# Reading the interface between a minibinder and dihydrodipicolinate reductase

A tryptophan followed by two prolines marks a loop in this site on dihydrodipicolinate reductase from Rhodobacterales. Other parts of the site offer aromatic rings, hydroxyl groups and charged side chains to a 65-residue minibinder. All structures and binding effects described here are computed, not measured.

Target sequence: MRQFALMIAVSCAVSPVSAAEWRVLNGEEVQAALEGRKLVYGNGAWQEFRASGRTLYNAGRDSWGYWGVRDGKYCSTWPPSDLWACYALESDGAALRFVGDGGDVTTGRYAEQ

Starting binder: GKYYLFYNEEDGILSLYLEKTKKVVQFDEDGNLLPPLPGVSEETAKKIQEKYKPAIEAAVKKIKQ

The predicted pose of the binder on its target:
Amino acid sequence: MRQFALMIAVSCAVSPVSAAEWRVLNGEEVQAALEGRKLVYGNGAWQEFRASGRTLYNAGRDSWGYWGVRDGKYCSTWPPSDLWACYALESDGAALRFVGDGGDVTTGRYAEQ
Amino acid sequence: GKYYLFYNEEDGILSLYLEKTKKVVQFDEDGNLLPPLPGVSEETAKKIQEKYKPAIEAAVKKIKQ
């Protein structure tokens, strides 16, 4: 008589829990993180960053502007203005945050496909 | 501080640019605060709206003429 041991393969893919840390992106990383991408913000607004340097921000209505990288920062301008507003960009590997003065932070998550 | 107001007739958005801090805050054609662009918190945007309210109201009046 033979006994069969039922081997249940418990797929314990124990992924190490990585601590989320925010890292400041350099200019090339900012460009790569935004170009051709869409972000959704916590207030329900969203924004597209086109390779052409155009950006569409929508928080209930469309607002078209221009974006680029200057001195390692994300910058944008909104016609008819030609003045640029610039912010450091940080990543934790999954989300992005735009860092303003005085502790202002806006977190964006990539939109689903 | 020095500031500029820009009105875009195509989307109905009034933008306030603060030269010293390089912040932009946006309002609709009635002067209501729009959700802030990334990099400015809602709390900061409300403080800016209050500080520049007379200039915003003057711009709204011109828009409605």
């Amino acid at each position: 008589m033979r006994q069969f041991a039922l081997m249940i393969a418990v797929s314990c893919a124990v992924s190490p829990v990585s601590a989320a840390e925010w890292r400041v992106l350099n200019g090339e990383e900012v460009q790569a993180a935004l170009e051709g991408r869409k972000l959704v913000y916590g207030n329900g607004a969203w924004q597209e960053f086109r390779a052409s340097g155009r950006t569409l921000y929508n928080a209930g209505r469309d607002s078209w502007g221009y974006w680029g990288v200057r001195d390692g920062k994300y910058c944008s301008t909104w016609p008819p203005s030609d003045l640029w507003a610039c912010y450091a960009l940080e990543s934790d590997g999954a989300a992005l945050r735009f860092v303003g003065d005085g502790g202002d932070v806006t977190t964006g998550r990539y939109a689903e496909q | 501080g020095k500031y500029y107001l820009f009105y875009n007739e195509e989307d109905g958005i009034l933008s306030l640019y603060l030269e010293k801090t390089k912040k932009v805050v946006q309002f609709d054609e009635d002067g209501n605060l729009l959700p802030p662009l990334p990099g400015v918190s809602e709390e900061t945007a409300k403080k800016i709206q209050e500080k520049y309210k007379p200039a915003i109201e003057a711009a709204v009046k011109k828009i409605k003429q």

Each mutant makes one replacement in the current lead, the best binder so far.

## Q26L

Problem: Binder Gln26, on strand 3, only grazes target Ser63 and Trp78. In your view, is Q26L a gain or a loss for binding?

Solution: A predicted loss, so Gln26 stays. Leucine packs against target Tyr57, but this apparently fails to make up for removing a polar tip near Ser63.

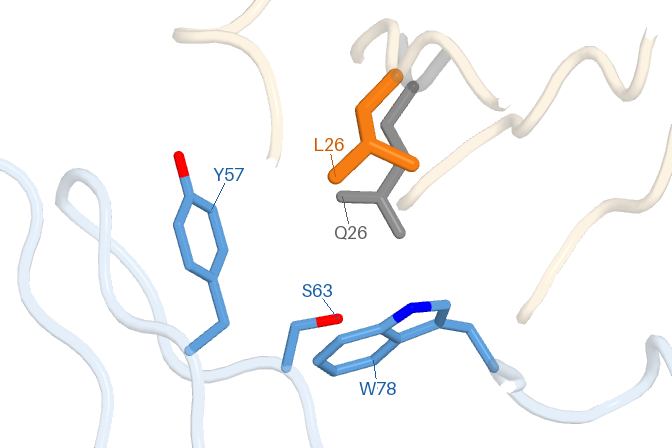
Q26L, with the old side chain gray, the new one orange, and target Tyr57, Ser63 and Trp78 blue. Only one of the repeated predictions is pictured each time, with dashes for its possible hydrogen bonds; the text follows the consensus of the predictions, so the two can differ.

## Q26V

Problem: If the current lead acquires Q26V at the same lightly engaged position, which way does binding move?

Solution: Downward, the prediction says, and the lead stands. Valine finds no lasting contact, and binder Ile13 loses its packing against target Ser63. A short, nonpolar side chain probably lacks both the reach and the chemistry for this spot.

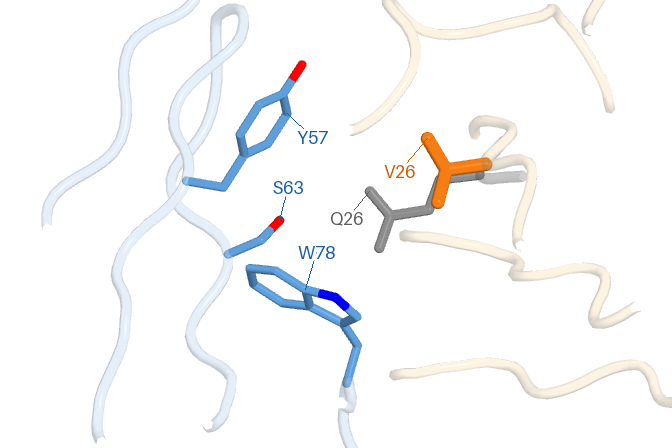
Q26V beside target Tyr57, Ser63 and Trp78.

## T44E

Problem: Binder Thr44, in the helix, hydrogen-bonds to target Asp104. How would T44E change the interaction?

Solution: It is predicted to weaken it greatly, so Thr44 stays. Glutamate lies against Asp104, and repulsion between the two acids is the likely cause. Backbone hydrogen bonds from binder Ser41 to Asp104 and from binder Gly12 to target Arg61 also disappear.

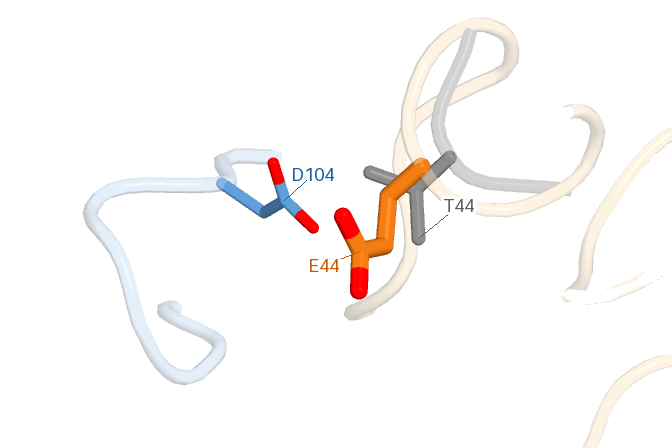
T44E beside target Asp104.

## S41N

Problem: Binder Ser41, on strand 4, hydrogen-bonds to target Asp104 through both backbone and side chain. For S41N, indicate the direction of any change in binding.

Solution: Downward: modelled binding deteriorates, and Ser41 stays. Asparagine bonds to Asp104 through its side chain only. Binder Pro38 loses contact with target Tyr57, although binder Lys23 gains a bond to the backbone of target Asp101. The larger residue may push this strand out of position.

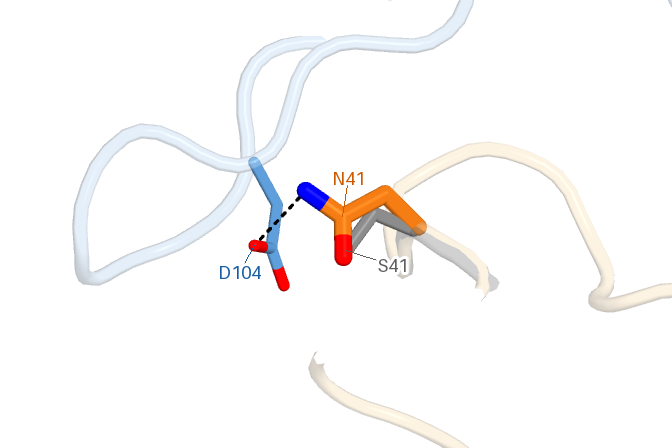
S41N with target Asp104.

## F6Y

Problem: Binder Phe6, on strand 1, rests on target Pro80, Ser81 and Leu83. How does F6Y alter recognition of the target?

Solution: Predicted recognition worsens, and the lead is unchanged. Tyrosine keeps the same partners, while binder Ile13 loses contact with target Ser63. The ring's own contacts do not explain the decline.

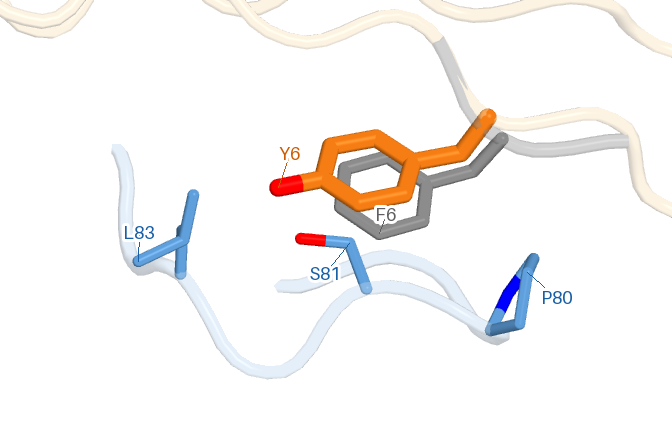
F6Y against target Pro80, Ser81 and Leu83.

## F6W

Problem: F6W puts a larger ring where binder Phe6 meets that same target loop. Is binding enhanced?

Solution: No, it is predicted to diminish, so Phe6 remains. Tryptophan hydrogen-bonds to the backbone of target Trp78 and still touches Pro80 and Ser81, but gives up Leu83. The new bond seems not to compensate for a poorer hydrophobic fit.

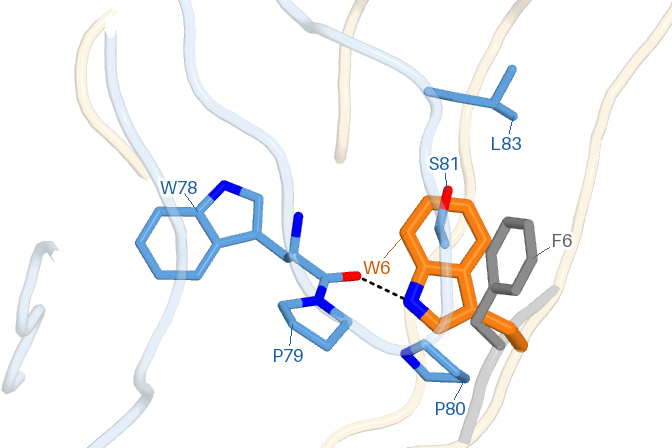
F6W with target Trp78, Pro79, Pro80, Ser81 and Leu83.

## D11E

Problem: Binder Asp11, in a loop, hydrogen-bonds through its backbone to target Arg61. Would you call D11E a gain or a loss?

Solution: A predicted gain, and this mutant becomes the current lead. Glutamate keeps the Arg61 bond, packs against target Ser63, and hydrogen-bonds to both Ser63 and the backbone of target Trp64. The charge is unchanged, so the benefit probably comes from the reach of one extra methylene.

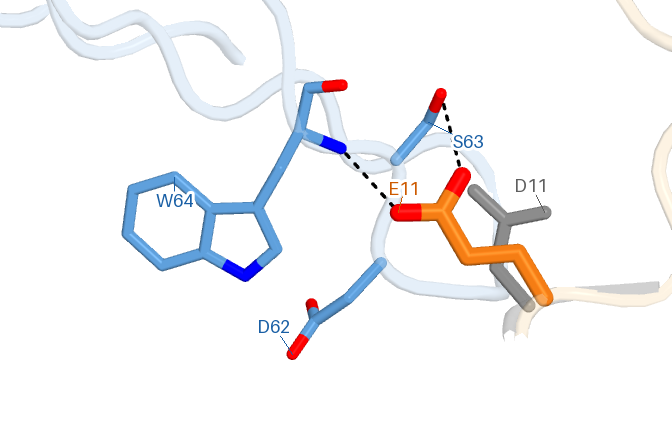
D11E beside target Asp62, Ser63 and Trp64.

## I13Y

Problem: Binder Ile13, on strand 2, lies against target Arg61 and Ser63. Supposing the lead acquires I13Y, where does binding go?

Solution: Sharply downward in the prediction, so Ile13 stays. Tyrosine trades that packing for a bond to the backbone of target Pro79. Binder Glu11 loses its hold on Ser63, and binder Glu29 its salt bridge to Arg61. The bulky ring likely disrupts this patch, at a cost that new packing by binder Asn8 and Val24 cannot repay.

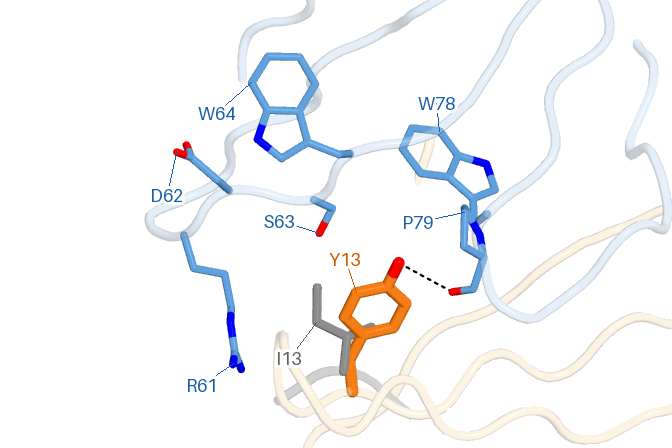
I13Y among target Arg61, Ser63, Trp64, Trp78 and Pro79.

## P35F

Problem: Binder Pro35, in a loop, touches target Ala59. How would P35F change the interaction?

Solution: It is expected to change it little, and Pro35 stays. Phenylalanine lies against target Gly42, Asn43 and Ala45 instead, and its backbone bonds to target Tyr57. Binder Lys23 also gains polar contacts with target Asp101 and Asp104. Extra contacts need not mean better predicted binding.

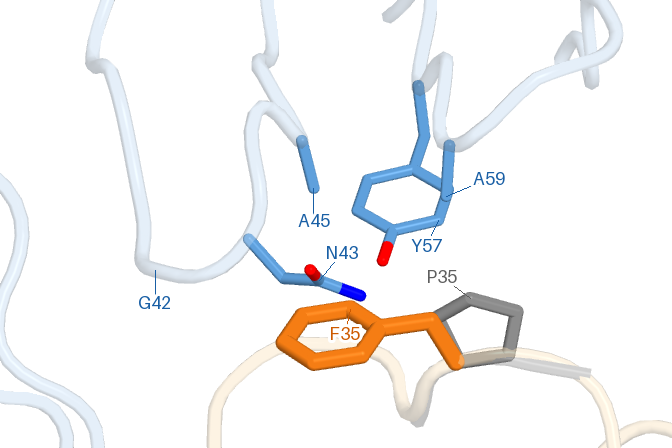
P35F with target Gly42, Asn43, Ala45, Tyr57 and Ala59.

## N8D

Problem: Binder Asn8, on strand 1, hydrogen-bonds to the backbone of target Pro79 and rests on Pro80. Give the direction of any binding change for N8D.

Solution: Steeply downward for computed binding, so Asn8 is retained. Aspartate only brushes the prolines, and binder Glu11 loses its bond to target Ser63, though binder Lys23 gains a salt bridge to target Asp104. A proline backbone can only accept hydrogen bonds, so losing asparagine's donor group is the likely cause.

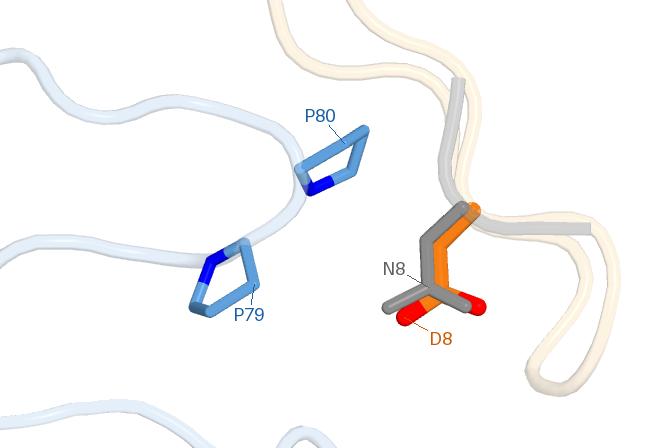
N8D beside target Pro79 and Pro80.

## F6Y with Glu11 present

Problem: In the lead carrying D11E, binder Phe6 still contacts target Pro80, Ser81 and Leu83. How does F6Y alter recognition here?

Solution: Modelled recognition worsens again, and Phe6 stays. This time tyrosine loses Leu83, and binder Glu11 loses its backbone bond to target Arg61. The contact changes differ between the two backgrounds, but the added hydroxyl seems poorly accommodated in both.

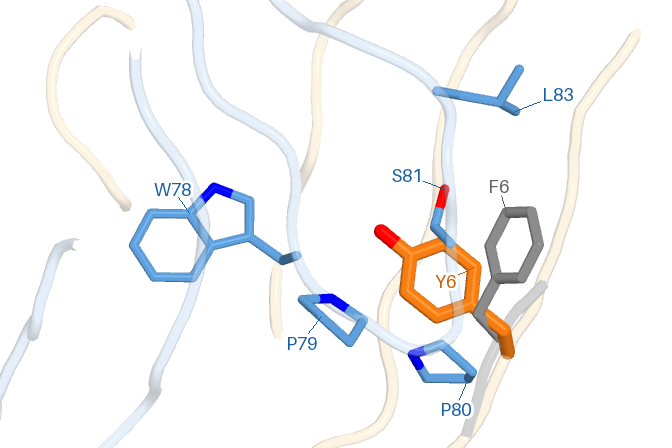
F6Y with target Trp78, Pro79, Pro80, Ser81 and Leu83.

## S15Q

Problem: Binder Ser15, on strand 2, has no persistent contact with the target. Does S15Q enhance binding?

Solution: Yes, predicted binding is enhanced, and S15Q joins D11E in the lead. Glutamine hydrogen-bonds to the backbone of target Trp78, apparently spanning a gap too wide for serine. Elsewhere, binder Lys23 swaps packing against target Asp101 for a salt bridge to Asp104, and binder Glu29 loses its bridge to target Arg61.

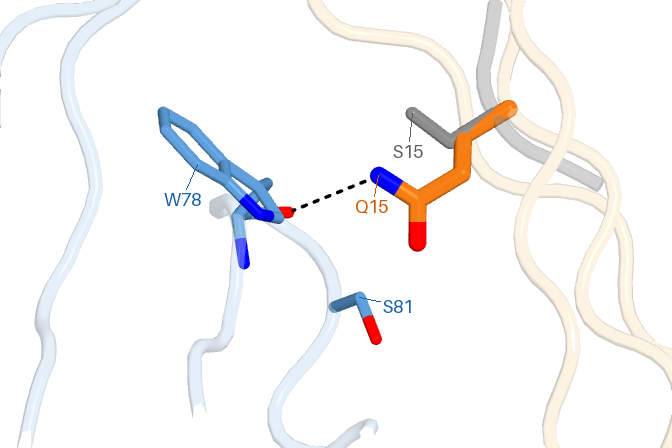
S15Q beside target Trp78 and Ser81.

## E11L

Problem: Binder Glu11 hydrogen-bonds to target Arg61, Ser63 and the Trp64 backbone. Do you judge E11L a gain or a loss?

Solution: A large predicted loss, so Glu11 stays. Leucine keeps the backbone bond to Arg61 and packs against Ser63, but its side chain cannot hydrogen-bond. Binder Gly12 also loses its bond to Arg61. This position appears to need a polar tip as well as reach.

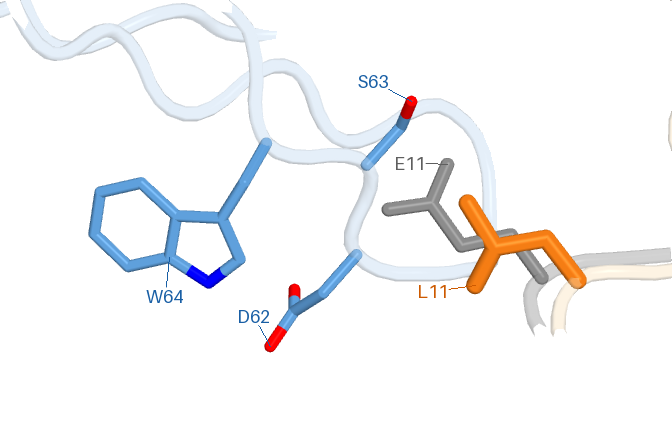
E11L with target Asp62, Ser63 and Trp64.

## Q26R

Problem: Binder Gln26 now just skims target Trp78. If the lead acquires Q26R, which way does binding move?

Solution: Upward, by prediction, and the replacement is carried forward. Arginine packs against target Tyr57, as leucine does, but also hydrogen-bonds to target Ser63. Its long stem and polar head probably let it serve both partners. Binder Glu11 gives up its own Ser63 bond, binder Lys23 returns from target Asp104 to Asp101, and binder Thr44 loses packing against Asp104.

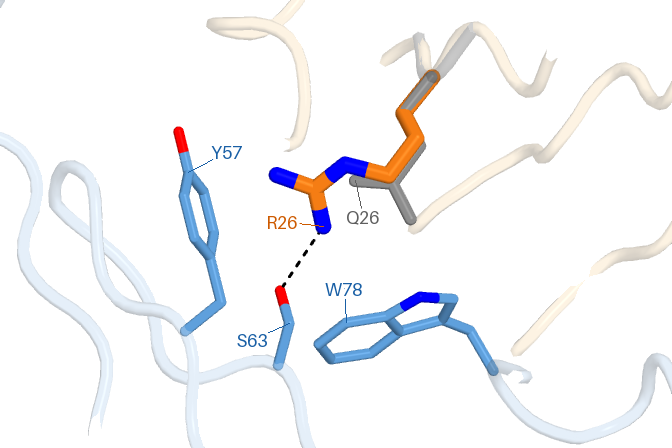
Q26R among target Tyr57, Ser63 and Trp78.

## Y7F

Problem: Binder Tyr7, on strand 1, makes only glancing contact with target Pro80. How would Y7F change the interaction?

Solution: Hardly at all in the model, so Tyr7 remains. Phenylalanine is just as peripheral, suggesting that the hydroxyl contributes little to the interface.

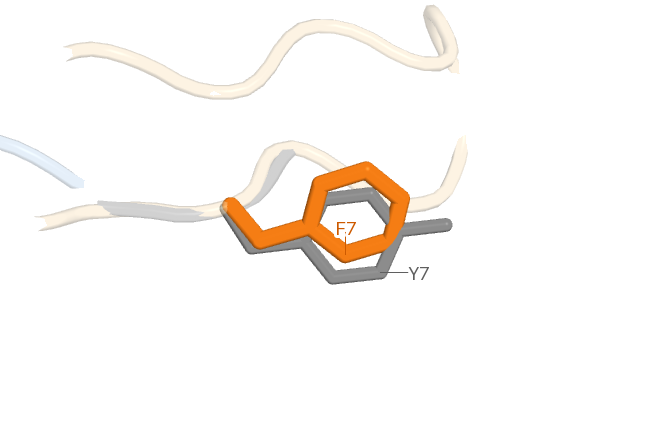
Y7F, with no target residue near enough to be drawn.

## P35L

Problem: Binder Pro35 still rests on target Ala59. For P35L, indicate the direction of any change in binding.

Solution: No clear change is predicted, and the lead stands. Leucine touches target Asn43 as well as Ala59. Other shifts may cancel out: binder Glu11 and Ser41 gain contacts with target Ser63 and Asp104, while binder Arg26 and Leu34 lose packing against target Tyr57 and Arg61, respectively.

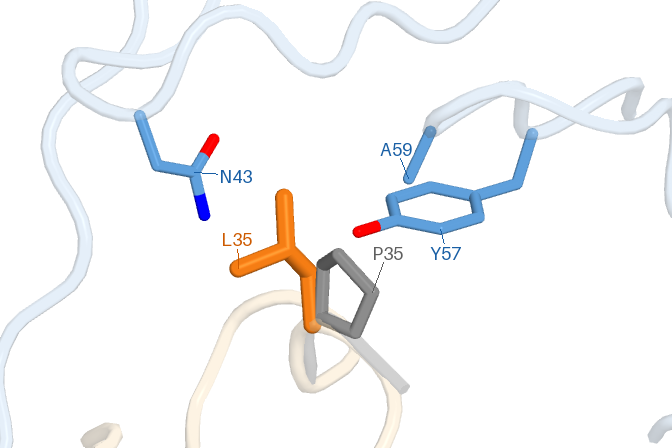
P35L beside target Asn43, Tyr57 and Ala59.

## P38T

Problem: Binder Pro38, in a loop, nestles among target Tyr41, Tyr57, Phe98 and Thr106. How does P38T alter recognition?

Solution: Computed recognition worsens, so Pro38 stays. Threonine keeps the other partners but loses Tyr57, while binder Thr21 and Lys23 gain contacts around target Asp101 and Asp104. Proline's rigid, nonpolar ring probably suits this aromatic pocket better.

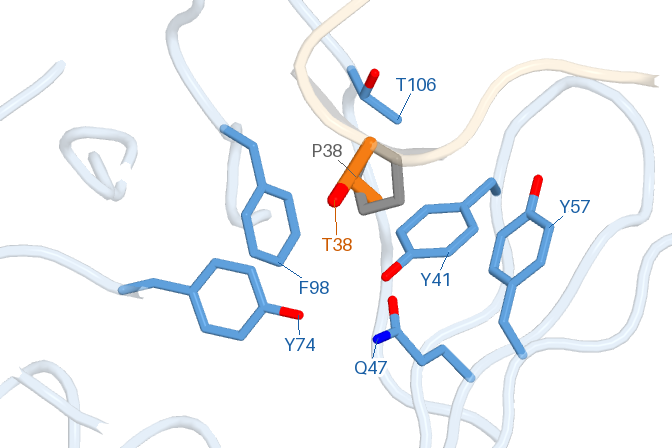
P38T among target Tyr41, Tyr57, Phe98 and Thr106.

## The resulting design

The best design carries D11E, S15Q and Q26R. It is predicted to bind far better than the starting binder, and its interface is modelled with confidence.

Final binder: GKYYLFYNEEEGILQLYLEKTKKVVRFDEDGNLLPPLPGVSEETAKKIQEKYKPAIEAAVKKIKQ

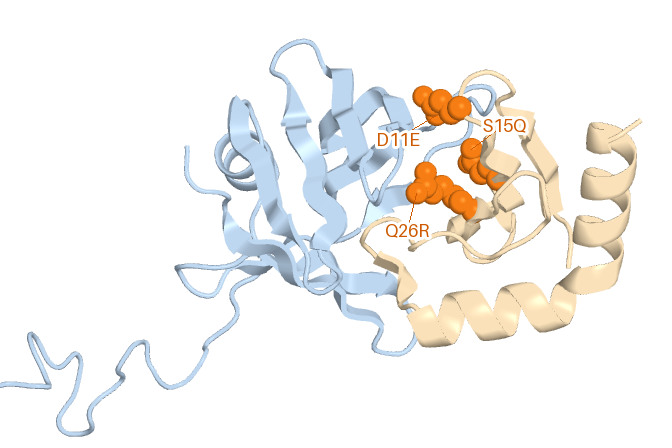
The final complex, with the target pale blue, the binder pale orange, and the side chains changed by D11E, S15Q and Q26R as orange spheres.

## What this target wants from a binder

The predictions favor long polar side chains that reach hydrogen-bond partners: binder Glu11 for the backbone of target Trp64, binder Gln15 for the backbone of target Trp78, and binder Arg26 for target Ser63, with packing against Tyr57.

They also favor preserving close fits. On the binder, that means the plain ring of Phe6 and the donor amide of Asn8 at the target's proline loop, aliphatic Ile13 against target Arg61, Pro38 in the aromatic pocket, and the small hydroxyl residues Ser41 and Thr44 beside target Asp104. Binder positions 7 and 35 tolerate the replacements tried, without predicted benefit.

The predictions argue against acids at binder positions 8 and 44, bulkier residues at 6, 13 and 41, purely nonpolar side chains at 11 and 26, and threonine in place of Pro38.